Design review of a minibinder against an archaeal HTH gntR-type domain-containing protein

Target sequence: MILITVNHNSRDPPYKQIYDQIVYSISIGNLRKGDVIPPSRILAGTLDVNYHTVNKAYQQLRENGIISLSKRRRYVVTEGNRDTRSVDEFFLKEEEIIDDAIARGLRDQEIIEAVKKILTARSKKRYGD

Starting binder sequence: MKITEKKIKYNGDTYYILTFESDSPDVLEEVEKLIKKYKKKNKPAIIAGDDDDDGIKRVKVII

The predicted pose of the binder on its target:
Amino acid sequence: MILITVNHNSRDPPYKQIYDQIVYSISIGNLRKGDVIPPSRILAGTLDVNYHTVNKAYQQLRENGIISLSKRRRYVVTEGNRDTRSVDEFFLKEEEIIDDAIARGLRDQEIIEAVKKILTARSKKRYGD
Amino acid sequence: MKITEKKIKYNGDTYYILTFESDSPDVLEEVEKLIKKYKKKNKPAIIAGDDDDDGIKRVKVII
């Protein structure tokens, strides 16, 4: 079961909030490979947000290989394939995050431990219900 | 707890929107228990929105 909400007082626009919550749900195992997510119009009506807001989130999820559109026009969580283009794009974004952490004075080991803590927390939610 | 149901047909599929209204702070836990009987294989129930209006919590679920 997945929780998706929109906070209109957030710094983040609604489409990013929807995107991030779907990604988080996958990372903790609440949304799994082959799961069907509702049509963008149904979700938009339920969240009381503009259809184009949800569609923009879904388009970005598709572009990043996280969901795909099936033959019956259903959005499904993509089988955990590794997109080769995505690996290169991930490294570009990762460098900026690492550069920012170094500039903030984090040591190499502190950066490594932070990443380990995040991965451990996600793994505990997936397997340690 | 008040439960209302809306049926929507979209692209040949049927979707149910369940609205749960309660003055209880535990409404999400109660909703999770109730929707297990609606859960379908490979179609997870999605909780959309959590309104608190005049002390009444509203949870909508897409099934």
């Amino acid at each position: 079961m997945i929780l998706i909400t929109v906070n209109h007082n957030s710094r983040d626009p609604p489409y990013k909030q929807i995107y991030d919550q779907i990604v988080y749900s996958i990372s903790i195992g609440n949304l799994r490979k082959g799961d069907v997510i509702p049509p963008s119009r149904i979700l938009a009506g339920t969240l009381d947000v503009n259809y184009h807001t949800v569609n923009k989130a879904y388009q970005q999820l598709r572009e990043n290989g996280i969901i795909s559109l099936s033959k019956r026009r259903r959005y499904v969580v993509t089988e955990g394939n590794r997109d080769t283009r995505s690996v290169d794009e991930f490294f570009l974004k990762e460098e900026e995050i690492i550069d920012d952490a170094i500039a903030r004075g984090l040591r190499d080991q502190e950066i490594i431990e932070a990443v380990k803590k995040i991965l451990t927390a996600r793994s505990k939610k997936r397997y340690g219900d | 707890m008040k439960i209302t149901e809306k049926k929507i047909k979209y692209n040949g599929d049927t979707y149910y929107i369940l609205t749960f209204e309660s003055d209880s702070p535990d409404v999400l836990e109660e909703v999770e228990k109730l929707i297990k009987k609606y859960k379908k294989k490979n179609k997870p129930a999605i909780i959309a929105g959590d309104d608190d209006d005049d002390g009444i919590k509203r949870v909508k679920v897409i099934i």

Nothing was measured in a laboratory: every structure and outcome here was computed.

Trial 1. Carrying Ile17 to Val and Lys39 to Asp, the binder was predicted to attach more firmly than the starting design, and it became the running best. Val17, like the isoleucine, only grazed the target's Ile42 and Thr46. Lys39 had made no lasting contact, whereas Asp39 lay against the target's Met1 and hydrogen-bonded to its backbone. A carboxylate suits the positively charged start of a chain, which may explain the gain, although the changes were not tested separately.

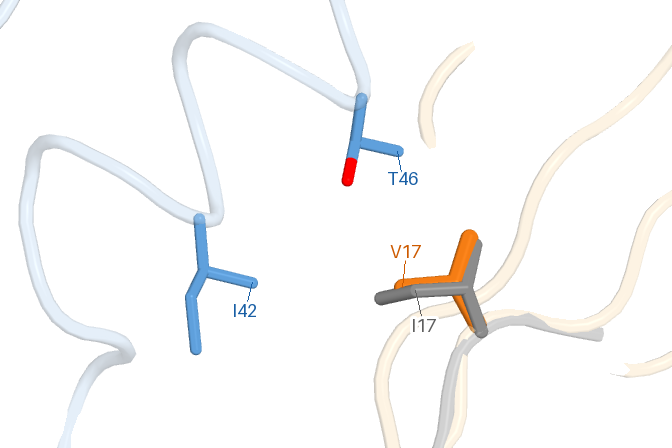
Ile17 to Val beside the target's Ile42 and Thr46, with the old side chain gray, the new one orange and target residues blue. The close-ups each come from a single predicted structure, whose polar contacts are dashed; the text follows the consensus of the predictions, so the two can differ.

Trial 2. With Pro44 to Glu and Ala48 to Asn, the binder underperformed the running best in the prediction. Binder residue 44 shifted from the target's Asp35 to Val36, while Asn48 stayed against the target's Leu47 and added a hydrogen bond to the Thr46 backbone. However, the binder's Asp39 let go of Met1, and its Asn42 lost a backbone bond to Val36. Replacing the rigid proline may have unsettled this loop.

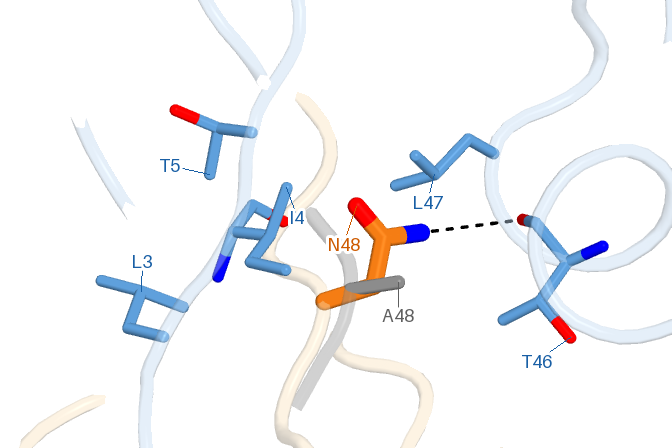
Ala48 to Asn, with the target's Ile4, Thr46 and Leu47.

Trial 3. Ile46 to Phe with Asp50 to Phe was predicted to bind more tightly and became the running best. On the binder's third strand, Phe46 kept the isoleucine's contacts with the target's Ile2, Ile4 and Pro38 and also reached Leu31 and Ile37. The binder's Pro44 settled against Ile2 as well. Phe50 had no consistent partner in this model, so fuller occupation of the hydrophobic pocket by Phe46 was the likelier explanation.

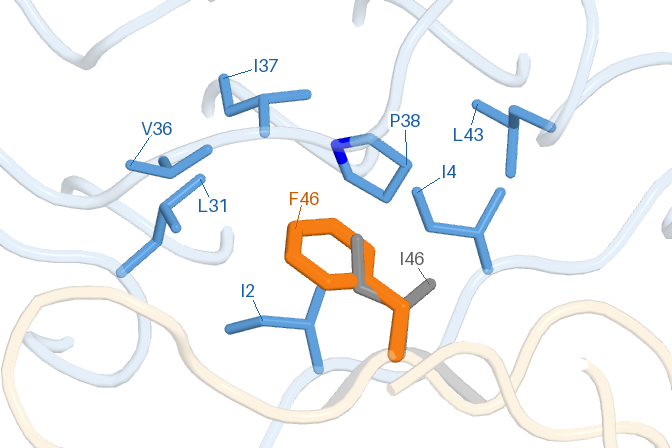
Ile46 to Phe among the target's Ile2, Ile4, Leu31, Ile37 and Pro38.

Trial 4. Against the target, the variant with Tyr10 to Lys and Ala45 to Leu was predicted to perform on par with the running best, and was not kept. Lys10 still touched the target's Pro39 but left Ile42 and brought a positive charge near Arg41. The binder's Asp39 also lost Met1, and its Asn42 lost a bond to Asp35. New packing of Leu45 on the target's Met1 and Phe50 on its Leu47 may have compensated.

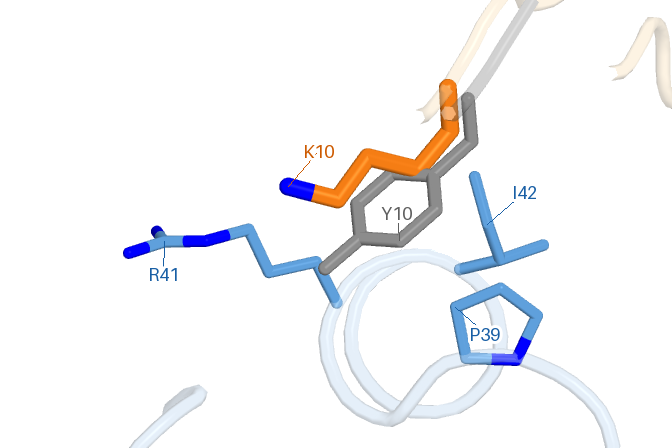
Tyr10 to Lys near the target's Pro39, Arg41 and Ile42.

Trial 5. Carrying Val17 to Met and Phe46 to Leu, the binder was expected to attach far less firmly than the running best. Met17 gained contact with the target's Thr46, but Leu46 fell short of its Leu31 and Ile37, and the binder's Pro44 came away from Ile2. This reversed the packing gained in trial 3 and supported a need for the aromatic ring, though the methionine may have shared the blame.

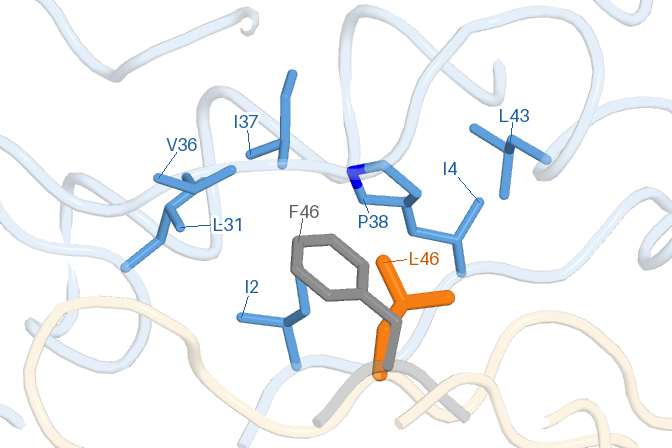
Phe46 to Leu among the target's Ile2, Ile4, Leu31, Ile37 and Pro38.

Trial 6. With Ile47 to Val, Ala48 to Val, Gly49 to Pro and Asp51 to Pro, the binder outperformed the running best in the prediction and replaced it. Val47 preserved the backbone pairing with the target's Ile2 and Ile4 and the packing on Met1 and Leu3, while Val48 still rested on Thr46 and Leu47. Unlike the glycine, Pro49 packed against the target's Thr5 and hydrogen-bonded to it through the backbone. Pro51 only brushed Thr5. Valine favors strands and proline limits flexibility, so the group may have steadied this edge of the interface.

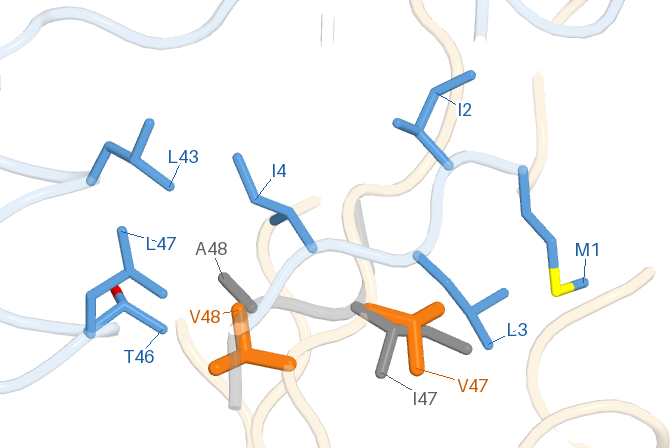
Ile47 to Val and Ala48 to Val, with the target's Met1 to Ile4, Thr46 and Leu47.

Trial 7. Lys36 to Leu, Pro44 to Asp, Ala45 to Val and Phe50 to Leu together were predicted to bind far more loosely than the running best. Asp44 lost the proline's contact with the target's Ile2 and placed a negative charge beside its Asp35. As in trial 2, the binder's Asp39 released Met1 and its Asn42 released Val36. Val45 and Leu50 kept their predecessors' contacts, and Leu36 gave up only a glancing one, leaving the acid at position 44 as the main suspect.

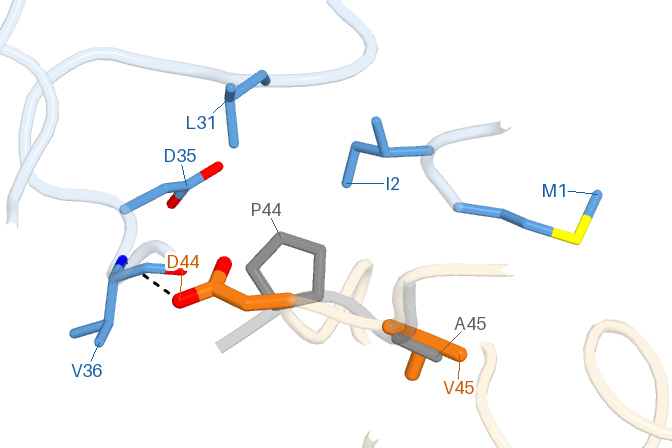
Pro44 to Asp and Ala45 to Val near the target's Met1, Ile2, Asp35 and Val36.

Trial 8. The variant with Ile8 to Phe and Ser24 to Asp was predicted to perform on par with the running best, which stayed in place. Phe8 leaned on the target's Ile42 just as the isoleucine had, so its extra bulk found no new partner. Binder position 24 made no stable contact either way. The binder's Tyr10 slipped off the target's Arg41 at no evident cost.

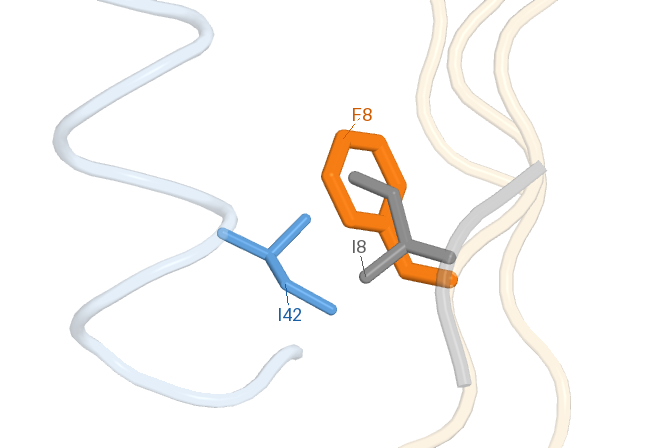
Ile8 to Phe beside the target's Ile42.

Trial 9. Carrying Lys41 to Pro and Asn42 to Asp, the binder was expected to attach about as firmly as the running best, and neither change was kept. Binder residue 41 only skimmed the target's Asp35 in both forms. Asp42 retained the bond to the target's Val36, which ran between backbones and so plausibly depended little on the side chain.

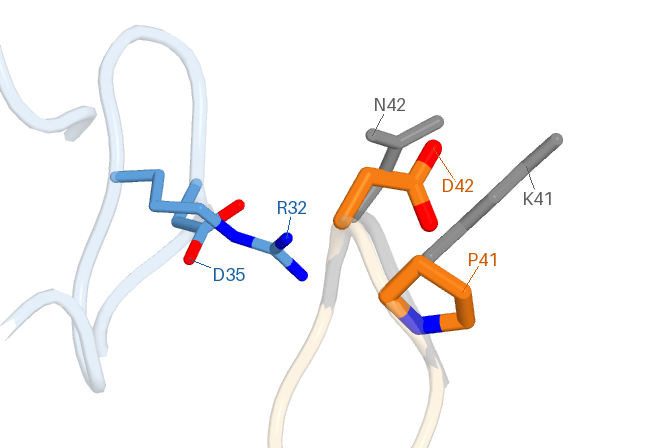
Asn42 to Asp and Lys41 to Pro near the target's Arg32 and Asp35.

Trial 10. With Phe50 to Trp and Lys60 to Val, the binder underperformed the running best in the prediction. Phe50 had rested on the target's Leu47, whereas Trp50 lay against Asp48, a charged and presumably poorer partner for a large ring. Val60 still touched the target's Thr46 but lacked lysine's reach and charge. Either change could have caused the decline.

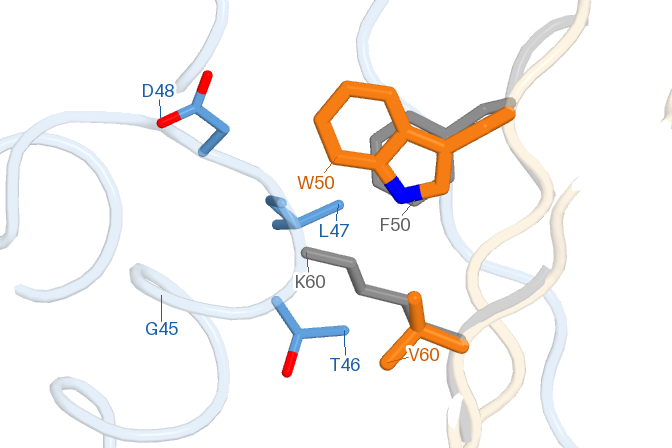
Phe50 to Trp and Lys60 to Val beside the target's Thr46, Leu47 and Asp48.

Trial 11. Glu32 to Arg with Phe50 to Leu was predicted to be practically indistinguishable from the running best and was not adopted. On the binder's helix, Arg32 packed against the target's Met1 as the glutamate had, suggesting that charge mattered little there. Leu50 left the target's Leu47 and only grazed Thr46, while the binder's Pro49 picked up Leu3. The ring at position 50 appeared dispensable.

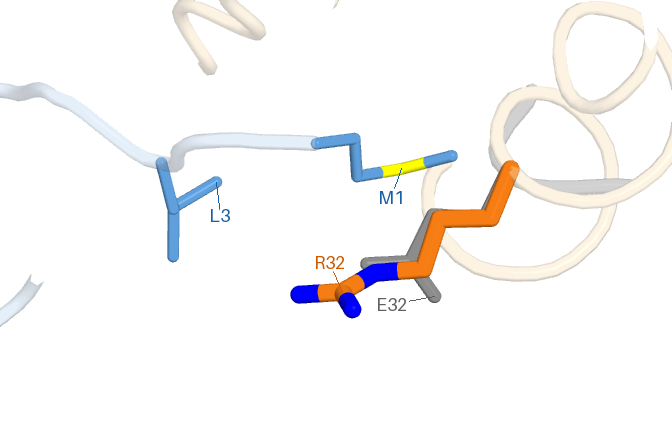
Glu32 to Arg near the target's Met1 and Leu3.

Trial 12. The variant with Gly12 to Ala and Asp39 to Glu was predicted to match the running best, which was retained. Glu39 reproduced both the packing on the target's Met1 and the hydrogen bond to its backbone, so either acid seemed to serve. Ala12 lost a faint contact with the target's Arg72. The binder's Tyr10 and Pro49 also stopped packing on Arg41 and Thr5, respectively, without apparent penalty.

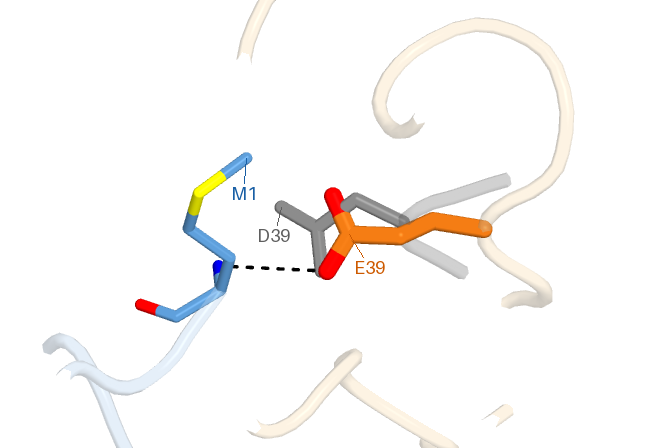
Asp39 to Glu beside the target's Met1.

Trial 13. Carrying Val17 to Ile and Phe50 to Tyr, the binder was expected to attach about as firmly as the running best, so both changes were set aside. Tyr50 traded packing on the target's Leu47 for a hydrogen bond to the Thr46 backbone. Ile17, like the valine, scarcely reached the target's Ile42 and Thr46. That it could return without evident harm pointed to Asp39 as the more useful change in trial 1.

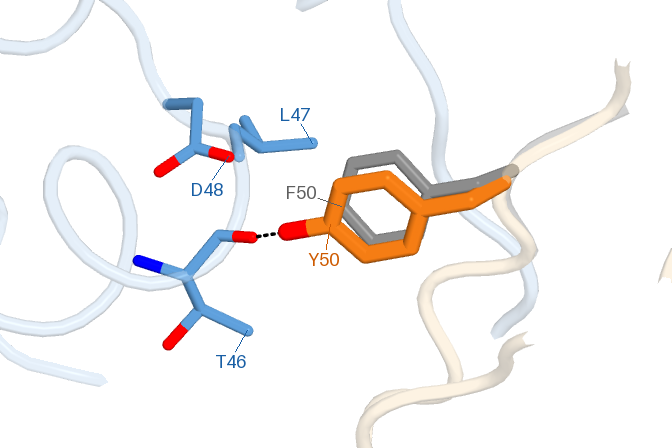
Phe50 to Tyr near the target's Thr46, Leu47 and Asp48.

Trial 14. With Pro49 to Asn and Lys60 to Phe, the binder fell far short of the running best in the prediction. Asn49 lost the proline's packing and hydrogen bond with the target's Thr5, keeping only light contact with Leu3, Ile4 and Thr5. Phe60 still lay on the target's Thr46. Losing the hold on Thr5 offered the clearest explanation, but a hydrophobic replacement for Lys60 had also accompanied the decline in trial 10.

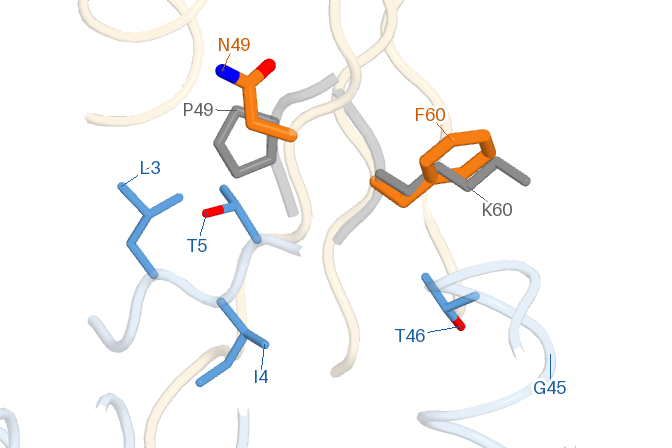
Pro49 to Asn and Lys60 to Phe, with the target's Leu3, Ile4, Thr5 and Thr46.

Trial 15. Asp39 to His, Ala45 to Gln, Pro49 to Arg and Phe50 to Trp were together predicted to bind far more loosely than the running best. His39 no longer held the target's Met1, and Arg49 gave up Thr5 for a backbone bond to Ile4. Gln45 kept the backbone bond to the target's Ile2, and Trp50 this time stayed on Leu47. The changes at positions 39 and 49 probably weakened both ends of the strand pairing.

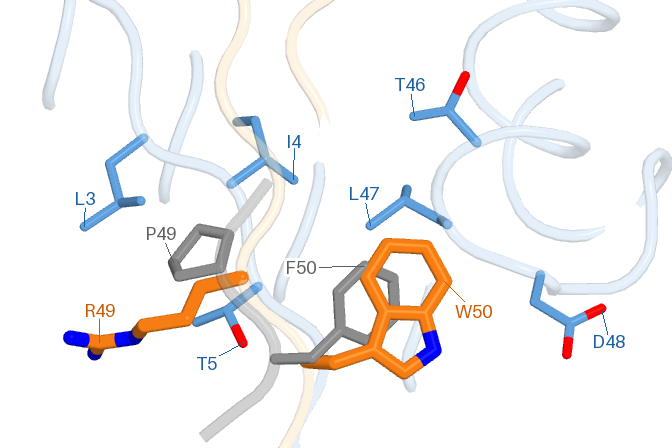
Pro49 to Arg and Phe50 to Trp, with the target's Ile4, Thr5, Thr46 and Leu47.

Trial 16. The variant with Val17 to Ile, Asp39 to Lys, Lys41 to Asn and Val47 to Ile was predicted to perform worse than the running best. Both isoleucines made the same contacts as the valines, and Asn41 lost only a slight touch on the target's Asp35. Lys39, however, abandoned the target's Met1, and the binder's Asn42 lost its bond to Val36, although Pro44 gained Leu31. Removal of the acid at position 39 was the likeliest cause.

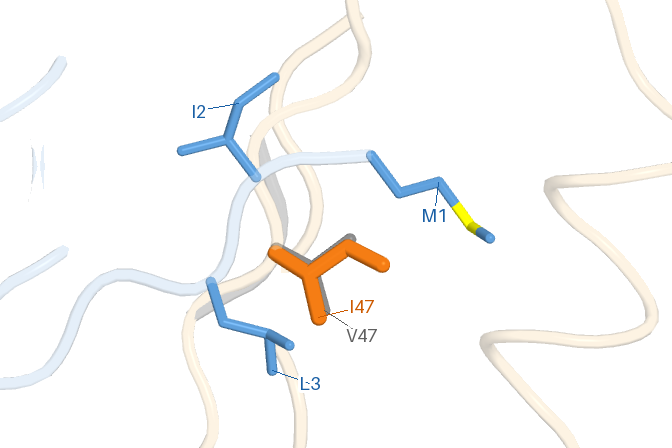
Val47 to Ile alongside the target's Met1, Ile2 and Leu3.

Trial 17. Carrying Tyr10 to Ala and Lys43 to Arg, the binder was expected to attach about as firmly as the running best, and was not taken forward. Ala10 kept the target's Pro39 but lost Arg41 and Ile42. Arg43 brushed the target's Val36 as the lysine had, and the binder's Pro49 gained Leu3. Taken with trial 4, this suggested that the tyrosine contributed less than its contacts implied.

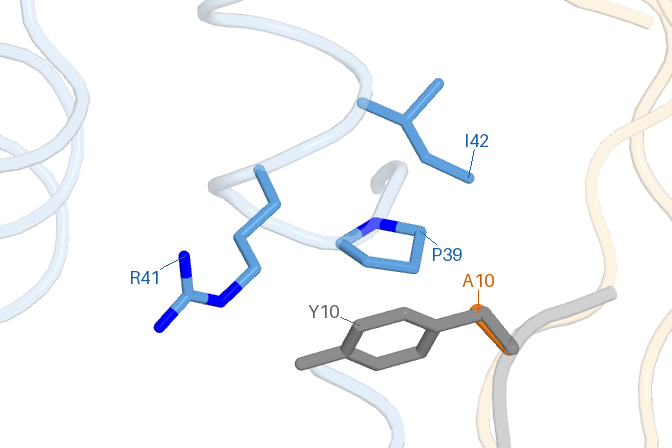
Tyr10 to Ala near the target's Pro39, Arg41 and Ile42.

Trial 18. With Asp13 to Thr and Asp39 to Asn, the binder underperformed the running best in the prediction. Asp13 had formed salt bridges with the target's Arg72 and Arg74, whereas neutral Thr13 only grazed Arg74. Asn39 lost the target's Met1 despite resembling aspartate in shape, implying that this contact needed the charge. The binder's Tyr10, Asn42 and Pro44 also lost Arg41, Val36 and Ile2, respectively. Either lost acid could have been responsible.

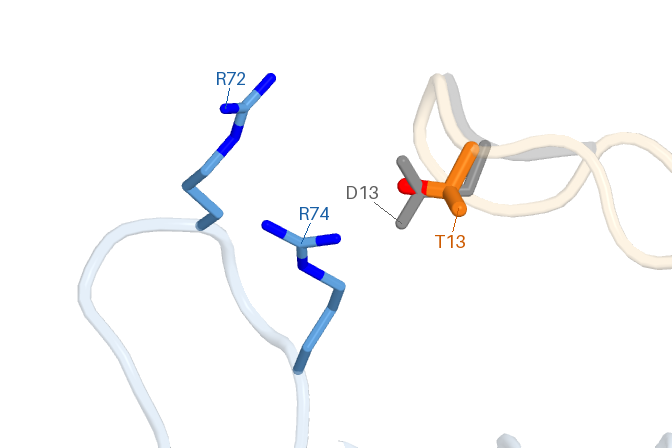
Asp13 to Thr near the target's Arg72 and Arg74.

The overall best was the design from trial 6, which also carried the changes from trials 1 and 3. It was predicted to bind far better than the starting design, with a confidently modelled interface.

Final binder sequence: MKITEKKIKYNGDTYYVLTFESDSPDVLEEVEKLIKKYDKKNKPAFVVPFPDDDGIKRVKVII

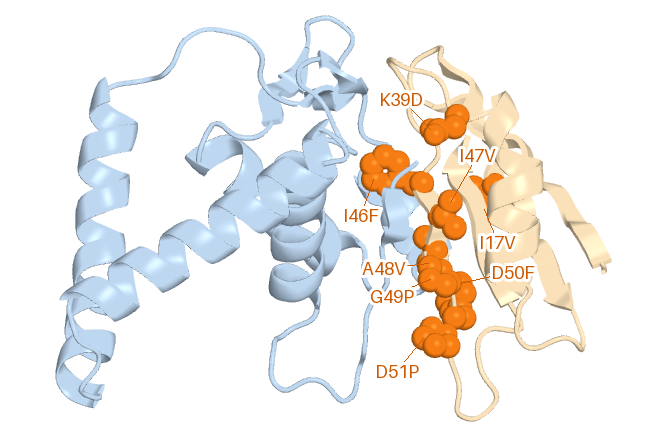
The whole final complex, with the target pale blue, the binder pale orange and side chains that differ from the start as orange spheres.

The predictions favored a binder that paired its backbone, at positions 45 and 47, with the target's Ile2 and Ile4, and surrounded that pairing with hydrophobic side chains. Because changes always came in groups, individual preferences remained inferences. The strongest were for Phe46 against the target's Ile2, Ile37 and Pro38, an acid at position 39 for Met1, and prolines at 44 and 49 for Ile2 and Thr5. Valine or isoleucine at 47 covered Met1 and Leu3, and Val48 covered Thr46 and Leu47.

Beyond that strand, the predictions favored keeping Asp13 by the target's Arg72 and Arg74, and Lys60 by its Thr46. The binder's Tyr15 and Ile62 packed on the target's surface from Pro38 to Thr46 but were never varied. Binder positions 8, 10, 32, 41 to 43 and 50 tolerated substitution, although tryptophan at 50 appeared only in designs predicted to be weaker. The predictions argued against an acid at 44, a neutral or positive residue at 39, a smaller aliphatic side chain at 46, replacing Pro49, and a hydrophobic residue at 60.